Reading a basic, mixed surface: nanobody designs against an archaeal AsnC/Lrp-type domain

The residue that gives this site its character is R60 of the target, a long, positively charged side chain at the end of a helix that also carries K53, K54 and K58. Next to this basic helix lies a strand with a different character: K66, then the polar pair S67 and S68, then L69, T70 and M72. A binder has to answer positive charge, small polar groups and a nonpolar patch around I56 and M72, all within one footprint.

The target is a transcription regulator AsnC/Lrp ligand binding domain-containing protein from Archaea, and the chain used here may be one domain of it. Proteins of this family are best known for controlling gene expression. All structures here are computed models, and the effects on binding, however plausible, are predictions and not measurements.

Target sequence: MAEAYVLINCDLGTEDGVIKELKSISGVSEVKGVFGVYDVIAKVNAPSESDIKKVIAKIRSMSSIKSSLTMMVIEGQGD

The binder is a nanobody of 113 residues, numbered sequentially along the chain, not by an antibody scheme. Three loops, the CDRs, do most of the work.

Starting nanobody: QVQLQESGGGLVQPGGSLRLSCAASGTIFSLNDMGWYRQAPGKERELVASIEPLGFPVYAESVEGRFTISRDNVKNTLYLQMNSLKPEDTAMYYCRDQANNSWGQGTQVTVSS

The predicted pose of the binder on its target:
Amino acid sequence: MAEAYVLINCDLGTEDGVIKELKSISGVSEVKGVFGVYDVIAKVNAPSESDIKKVIAKIRSMSSIKSSLTMMVIEGQGD
Amino acid sequence: QVQLQESGGGLVQPGGSLRLSCAASGTIFSLNDMGWYRQAPGKERELVASIEPLGFPVYAESVEGRFTISRDNVKNTLYLQMNSLKPEDTAMYYCRDQANNSWGQGTQVTVSS
Repeated sequence: MAEAYVLINCDLGTEDGVIKELKSISGVSEVKGVFGVYDVIAKVNAPSESDIKKVIAKIRSMSSIKSSLTMMVIEGQGD
Repeated sequence: QVQLQESGGGLVQPGGSLRLSCAASGTIFSLNDMGWYRQAPGKERELVASIEPLGFPVYAESVEGRFTISRDNVKNTLYLQMNSLKPEDTAMYYCRDQANNSWGQGTQVTVSS
């Protein structure tokens, strides 16, 4: 299994809707509102890195997302 | 006011290559998710490729392995290298600034023998 975290900035006032929609995407296992320079963090799990990229493409299709930063997890590190 | 100007389209034979460019102004280009979309006649506009401010490109399955999106944050320019072009790639190609939900006017790509 491959894993990634996606930090997301979205349009003002759309955070709750973005979180709800993200939770509906297959491969998105956790979604949280956060404080700081980003609004939302999403955890993505999929069988492969290629499958992770497919989930990221679905996330990016959401019109309320302005920018994102994807961090692929290094397997085993910090376990 | 965000302005996006696409260029590089044209007529090409199957198997050929084209490189599209999108020059951006009126936005902080380096902070935005950017993408290329396309629309064939009678179809809805679809994502071709997108890229984050720091990289990490993603592609539609139909173009994976043939197209490469890239960005130059110094020149405020988004690129799409299109290789092994097929007639099915014929469409108007649009640059999108995701952060501002802004679109260019498009550049036509026509792949025919």

In the starting model, E52 in CDR2 forms a salt bridge with the target's R60 and hydrogen bonds with T70. D33 in CDR1 hydrogen bonds with S68. F56 and V58, also in CDR2, cover K53 and I56, while Q98 and A99 in CDR3 lie against K66. Each design below is compared with the best one so far, the parent sequence.

The first design makes one mutation, F to R at position 56. In the parent sequence, F56 rests its ring against the target's K53, I56, T70 and M72, and its own backbone hydrogen bonds with R60. The mutation is expected to reduce affinity, and the model no longer settles on a trustworthy placement. A likely reason is that arginine gives up the aromatic surface and brings a positive charge close to K53.

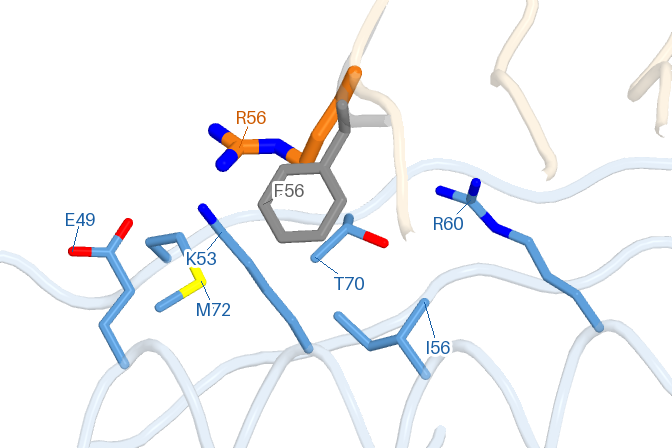
F56R in close-up, with the old side chain in gray, the new one in orange and target residues including K53, I56, R60, T70 and M72 in blue. Throughout, dashed lines are the polar contacts of just the one model drawn; some don't hold up in repeat predictions, and the text doesn't count them.

The next design again has F to R at position 56, now joined by A to Y at position 99. A99 sits in CDR3, where its backbone pairs with the backbone of the target's K66 and its small side chain rests on the same residue. The predicted effect is negative, and again no reliable placement emerges. Since F56R alone is also predicted to be unfavorable, this pair says little about the tyrosine.

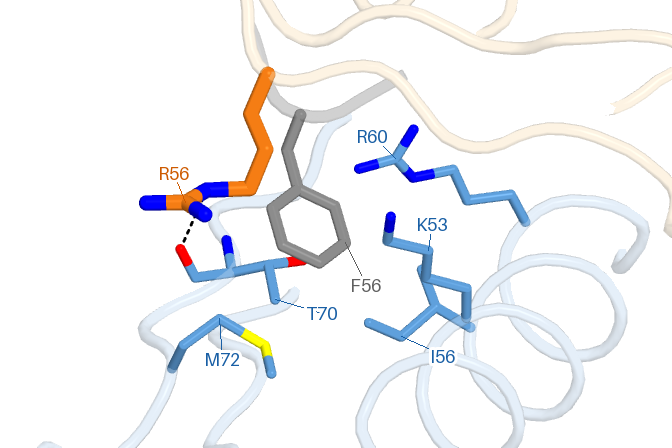
F56R from the design that also carries A99Y, shown with target residues K53, I56, R60, T70 and M72.

Another design leaves position 56 alone and combines Y to D at position 59 with Q to F at position 98. Y59, at the edge of CDR2, has no lasting contact with the target. Q98 uses its side chain to hydrogen bond with the backbone of R60, M62 and I65, and it also lies against K66. Together the mutations are predicted to strengthen binding, and both are carried forward. F98 keeps the contact with K66 but gives up those hydrogen bonds, and D59 only grazes A57. Elsewhere, D33 gains a salt bridge with R60 and L47 settles against the same arginine. The new pairing of opposite charges may account for part of the gain, though the two mutations can't be separated.

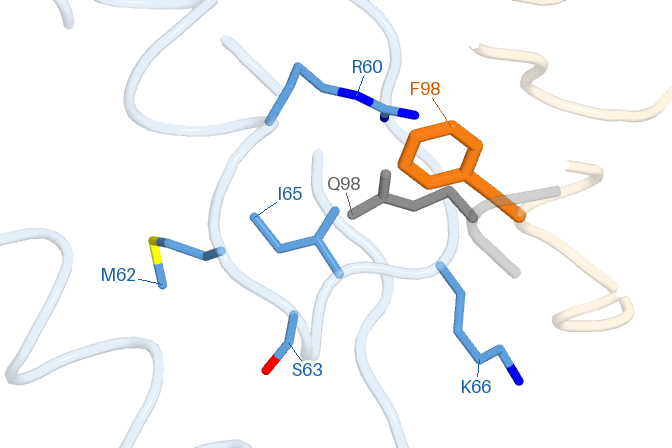
Q98F in close-up, with target residues R60, M62, S63, I65 and K66.

With that as the parent sequence, the next design changes three CDR2 positions: S to G at 50, P to L at 57 and D to L at 59. All three old residues are at the margins of the contact: S50 lightly touches R60, P57 touches K53 and D59 touches A57. The combination is computed to be highly unfavorable, with no dependable pose. Losing the negative charge of D59 beside a basic surface may contribute, but the trio doesn't show which change matters most.

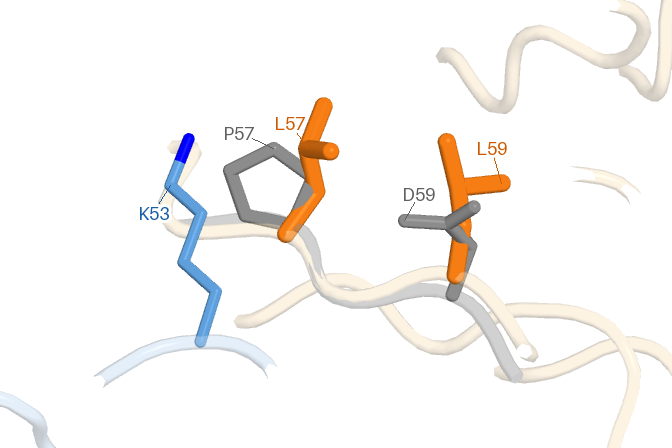
P57L and D59L in close-up, with target residue K53.

Position 50 comes up again, this time S to K, together with V to P at position 58. S50 makes only light contact with R60, whereas V58 is well buried against K53, I56 and A57. The design is predicted to weaken binding severely, and its interface can't be modeled with confidence. A lysine at 50 would put like charge near R60, which is one plausible cause; the share due to proline is unknown.

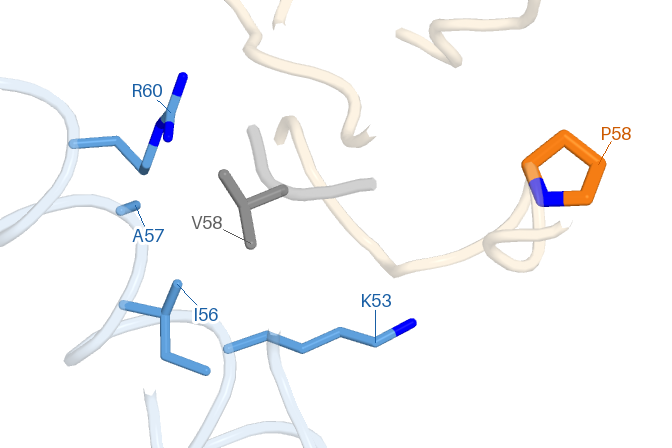
V58P laid onto the earlier design's pose, with target residues K53, I56, A57 and R60.

The following design enlarges two nonpolar side chains, V to L at position 58 and F to W at position 98. V58 fills the space over K53, I56 and A57, and F98 lies on K66. Affinity is expected to fall sharply, and the modeled placement is not one to trust. Extra bulk may fit poorly at one or both positions, but the pair leaves that open.

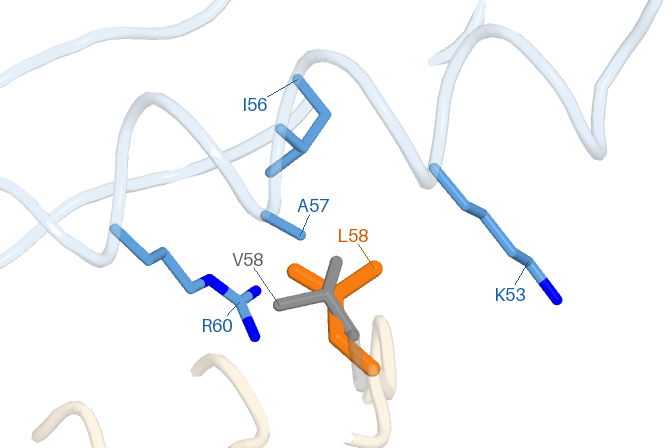
V58L in close-up, with target residues K53, I56, A57 and R60.

Three mutations come next: D to S at position 33, V to I at position 58 and D to E at position 59. D33 now pairs its charge with R60, touches S67 and hydrogen bonds through its side chain with the backbone of S68. V58 covers K53, I56 and A57, while D59 merely brushes A57. The predicted effect is strongly negative, again without a credible pose. Serine can't replace the charge that D33 offers R60, which is a reasonable suspect, though not an isolated one.

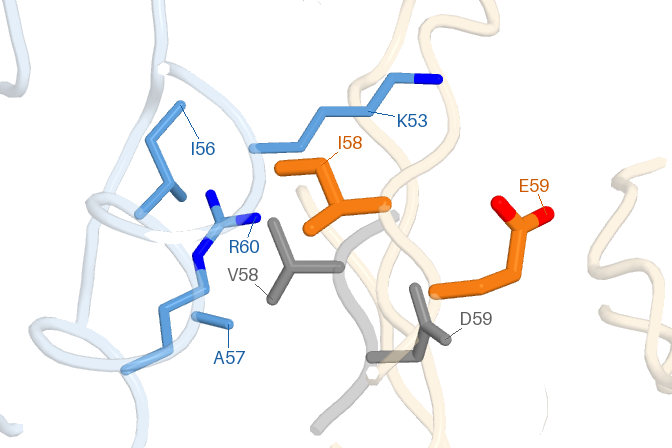
V58I and D59E in close-up, with target residues K53, I56, A57 and R60.

Another design pairs F to S at position 56 with D to Q at position 59. F56 still spreads over K53, I56, T70 and M72, and D59 has its slight contact with A57. This is computed to be very unfavorable, and the contacts of the new residues can't be read reliably. Serine is small and polar, so it probably leaves the nonpolar surface of I56 and M72 poorly covered; the part played by glutamine is unclear.

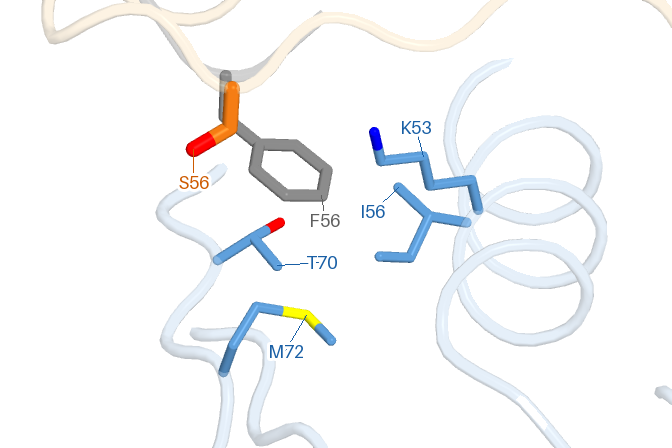
F56S from the design that also carries D59Q, with target residues K53, I56, T70 and M72.

Here the side chains stay nonpolar but get smaller: F to I at position 56 and V to A at position 58. Between them, the two old residues cover K53, I56, A57, T70 and M72. Binding is predicted to weaken greatly, and confidence in the pose is lost. The likely problem is reduced nonpolar surface, with the loss of the aromatic ring perhaps the larger part.

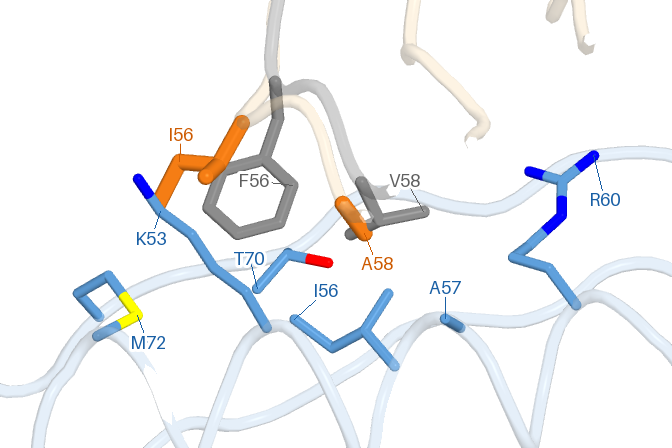
F56I and V58A in close-up, with target residues K53, I56, A57, R60, T70 and M72.

Next, D to S at position 33 is tested on its own. The aspartate it replaces holds the salt bridge with R60, a contact with S67 and a hydrogen bond to the backbone of S68. This single mutation is expected to reduce affinity by a wide margin, and no firm pose remains. Because nothing else changes, the result points to D33 itself, most simply to its negative charge facing R60.

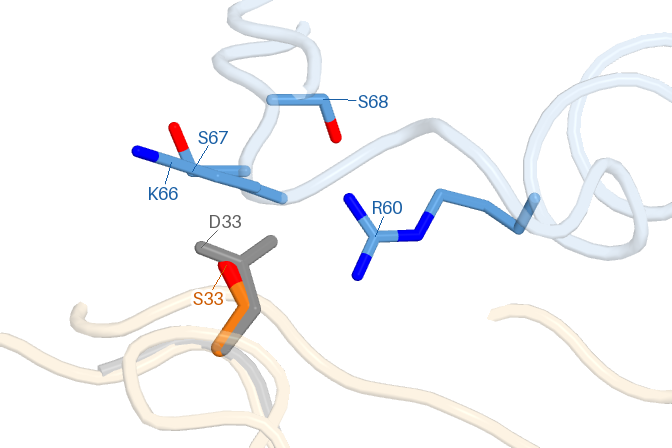
D33S laid onto the earlier design's pose, with target residues R60, K66, S67 and S68.

The next mutation is P to L at position 53, in CDR2, where the proline lightly touches S68. The predicted effect is negative, though less severe than for D33S, and the model gives no clear view of the leucine. A larger nonpolar side chain may simply suit the space beside a polar serine poorly.

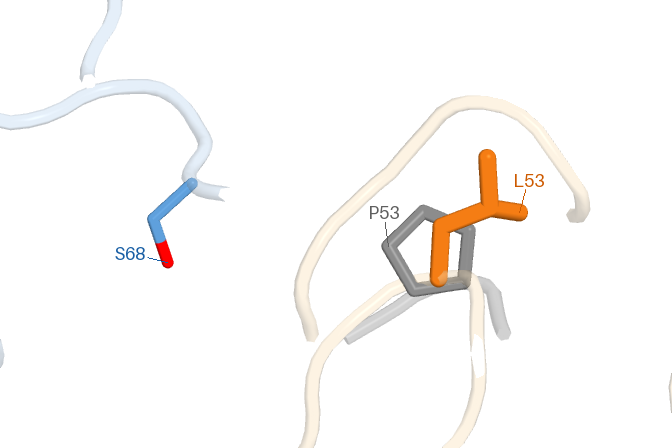
P53L in close-up, with target residue S68.

This design joins E to H at position 52 with V to Q at position 58. E52 hydrogen bonds with S68 and T70, including the backbone of T70, and lies along S68, L69 and T70. V58 has its usual place over K53, I56 and A57. The pair is predicted to be markedly unfavorable, with no pose to rely on. Histidine lacks glutamate's full negative charge and glutamine is more polar than valine, so either change could hurt.

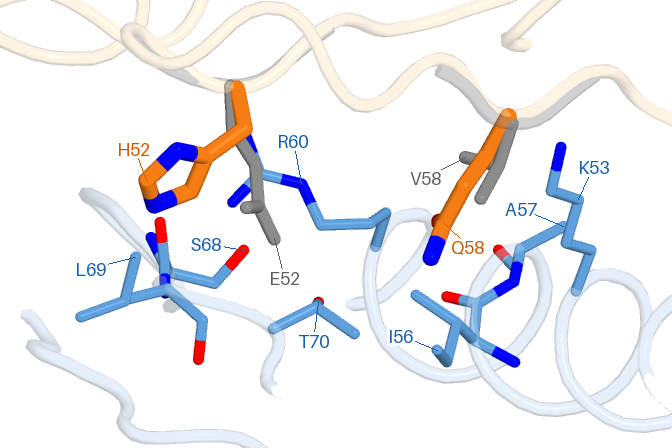
E52H and V58Q laid onto the earlier design's pose, with target residues K53, I56, A57, R60, S68, L69 and T70.

Three mutations follow: S to M at position 50, L to I at position 54 and A to R at position 99. The old residues all make slight contacts, S50 with R60, L54 with L69 and A99 with K66. The set is predicted to strengthen binding, and all three mutations join the parent sequence. M50 now lies firmly against R60, while I54 and R99 touch the target as lightly as before. The longer methionine probably offers R60 more surface than serine did, but the three aren't tested apart.

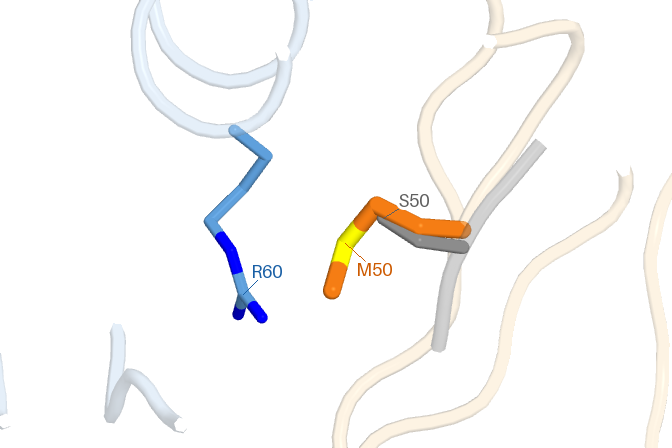
S50M in close-up, with target residue R60.

Position 53 returns with P to A. In the current parent sequence, P53 has no lasting contact with the target. The mutation is computed to be highly favorable and is carried forward. A53 makes no lasting contact either; the one gain is that F98 now also lies against R60. That is a small change for so large a predicted effect, and the contacts don't really explain it.

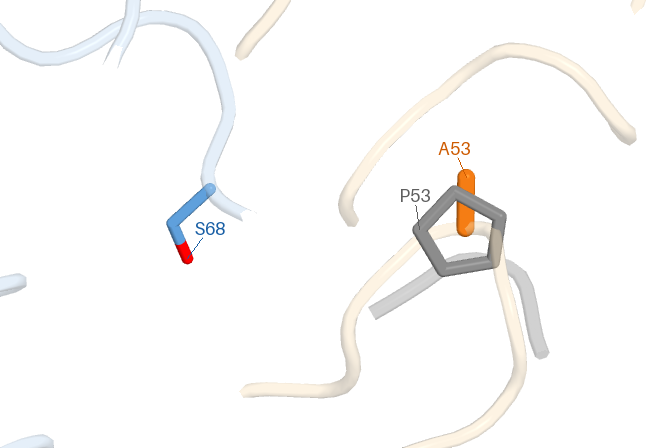
P53A in close-up, with target residue S68.

Now E to Q at position 52, P to E at position 57 and F to R at position 98 are combined. E52 holds its hydrogen bonds with S68 and T70, P57 grazes K53, and F98 covers R60 and K66. Affinity is expected to drop steeply, and the model loses its grip on the interface. Arginine at 98 would set positive charge against two positive residues, a plausible cause among three changes.

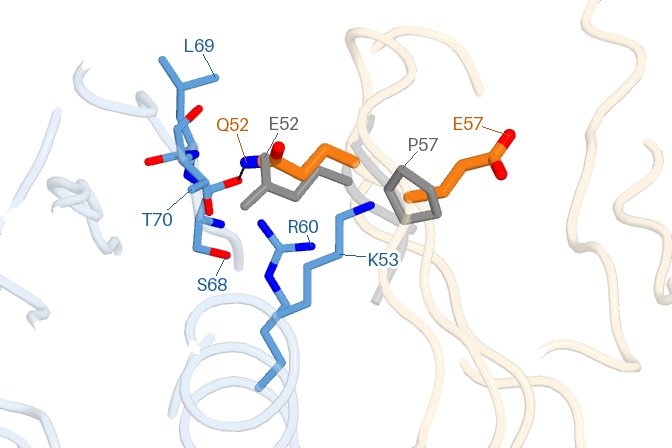
E52Q and P57E in close-up, with target residues K53, R60, S68, L69 and T70.

F to S at position 56 now appears alone, removing the ring that covers K53, I56, T70 and M72. The mutation is predicted to weaken binding greatly. This time a pose can be read, and it has shifted: S56 only skims K53, and D33 loses its contact with S67 and its hydrogen bond to the backbone of S68. New hydrogen bonds from D33 to the backbone of T70 and from Y37 to the backbone of R60 don't appear to compensate. Serine is probably too small to anchor this corner.

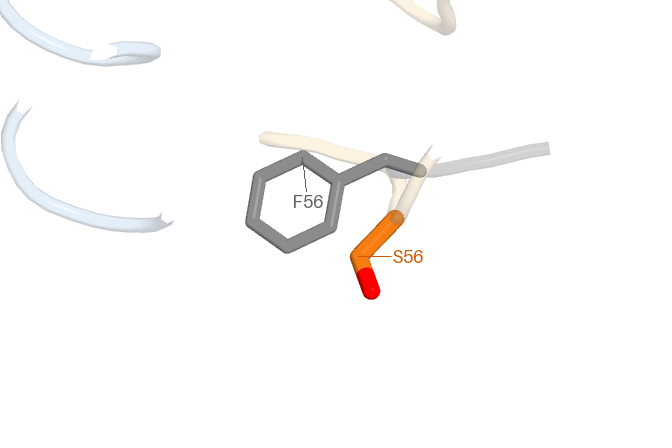
F56S, with the old binder laid onto the new pose.

In CDR2, E to D at position 52 is combined with P to A at position 57. E52 contributes its hydrogen bonds with S68 and T70, and P57 its light touch on K53. The computed effect is very unfavorable. D52 keeps the charge but barely reaches S68, L69 and T70, and its hydrogen bonds are gone; A57 touches K53 much as proline did. Aspartate's shorter side chain is the likeliest reason, though the pair isn't separated.

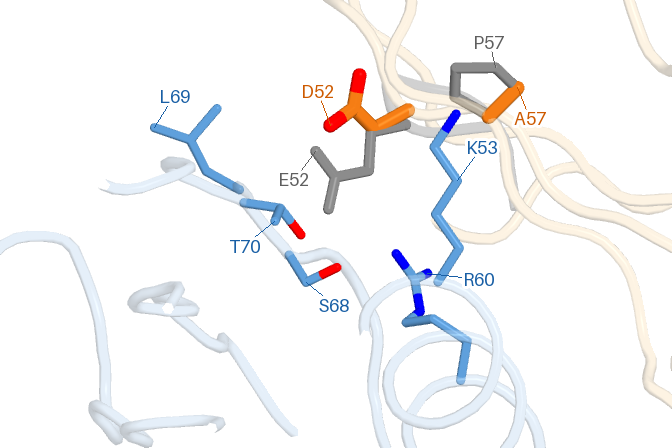
E52D and P57A in close-up, with target residues K53, R60, S68, L69 and T70.

F to T at position 56 again takes away the ring over K53, I56, T70 and M72. It is expected to reduce affinity substantially. The binder shifts once more: the backbone of T56 hydrogen bonds with K53, and M50 moves onto K53 and I56, but L47 loses R60 and D33 loses its contacts with S67 and the backbone of S68. Threonine, like serine, probably offers too little nonpolar surface.

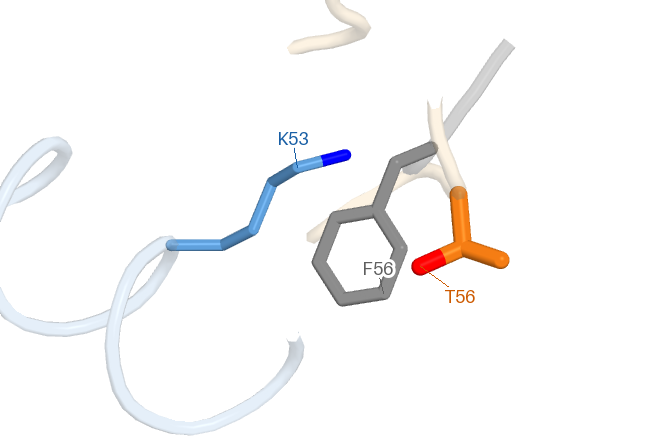
F56T, with the old binder laid onto the new pose and target residue K53 drawn.

Two neighboring positions change together, P to L at 57 and V to L at 58. P57 skims K53, and V58 covers K53, I56 and A57. The predicted effect is strongly negative, yet L57 and L58 touch the same target residues as their predecessors. The contacts give no explanation; a strained fit of the bulkier pair is possible but not visible in them.

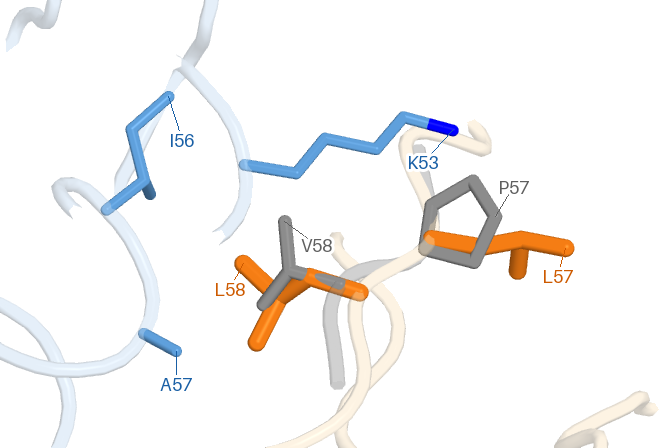
P57L and V58L in close-up, with target residues K53, I56 and A57.

The best design overall is therefore the one completed by P53A. It carries Y59D, Q98F, S50M, L54I, A99R and P53A, and it is predicted to bind far more strongly than the starting nanobody.

Final nanobody: QVQLQESGGGLVQPGGSLRLSCAASGTIFSLNDMGWYRQAPGKERELVAMIEAIGFPVDAESVEGRFTISRDNVKNTLYLQMNSLKPEDTAMYYCRDFRNNSWGQGTQVTVSS

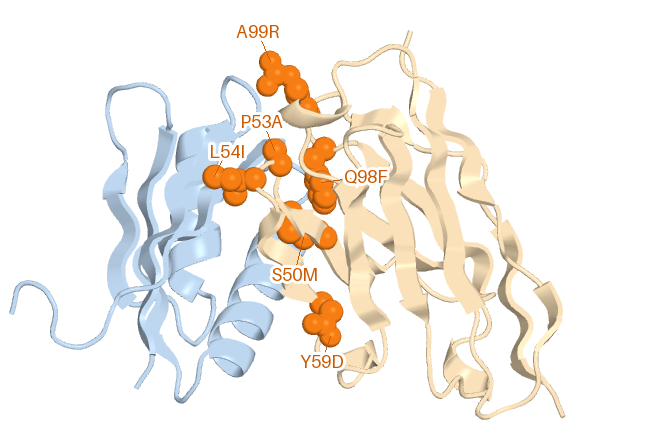
The whole final complex, with the target in pale blue, the binder in pale orange and the side chains that differ from the start as orange spheres.

What does this target want from a binder? The predictions favor a negative charge at position 33, facing R60, and here the evidence is fairly direct, because D33S fails on its own. They favor a large aromatic side chain at position 56, over K53, I56, T70 and M72: arginine, serine and threonine are each unfavorable alone, and isoleucine fares badly alongside V58A.

At position 52, glutamate appears to need both its charge and its length to serve S68 and T70, though histidine, glutamine and aspartate were all tried with other mutations. Valine looks best at 58, where proline, leucine, isoleucine, alanine and glutamine all sit in unfavorable combinations. Phenylalanine at 98 and methionine at 50 suit the surface around R60 and K66, but each arrived with partners that may share the credit. Position 53 favors small alanine over proline, and leucine was unfavorable there in an earlier parent sequence.

What to avoid is mainly added positive charge near K53 and R60, as F56R suggests and S50K and F98R hint. The rule isn't absolute, since A99R sits near K66 in the best design. The predictions also caution against trimming the nonpolar cover over I56 and M72, and against assuming that preserved contacts mean preserved affinity.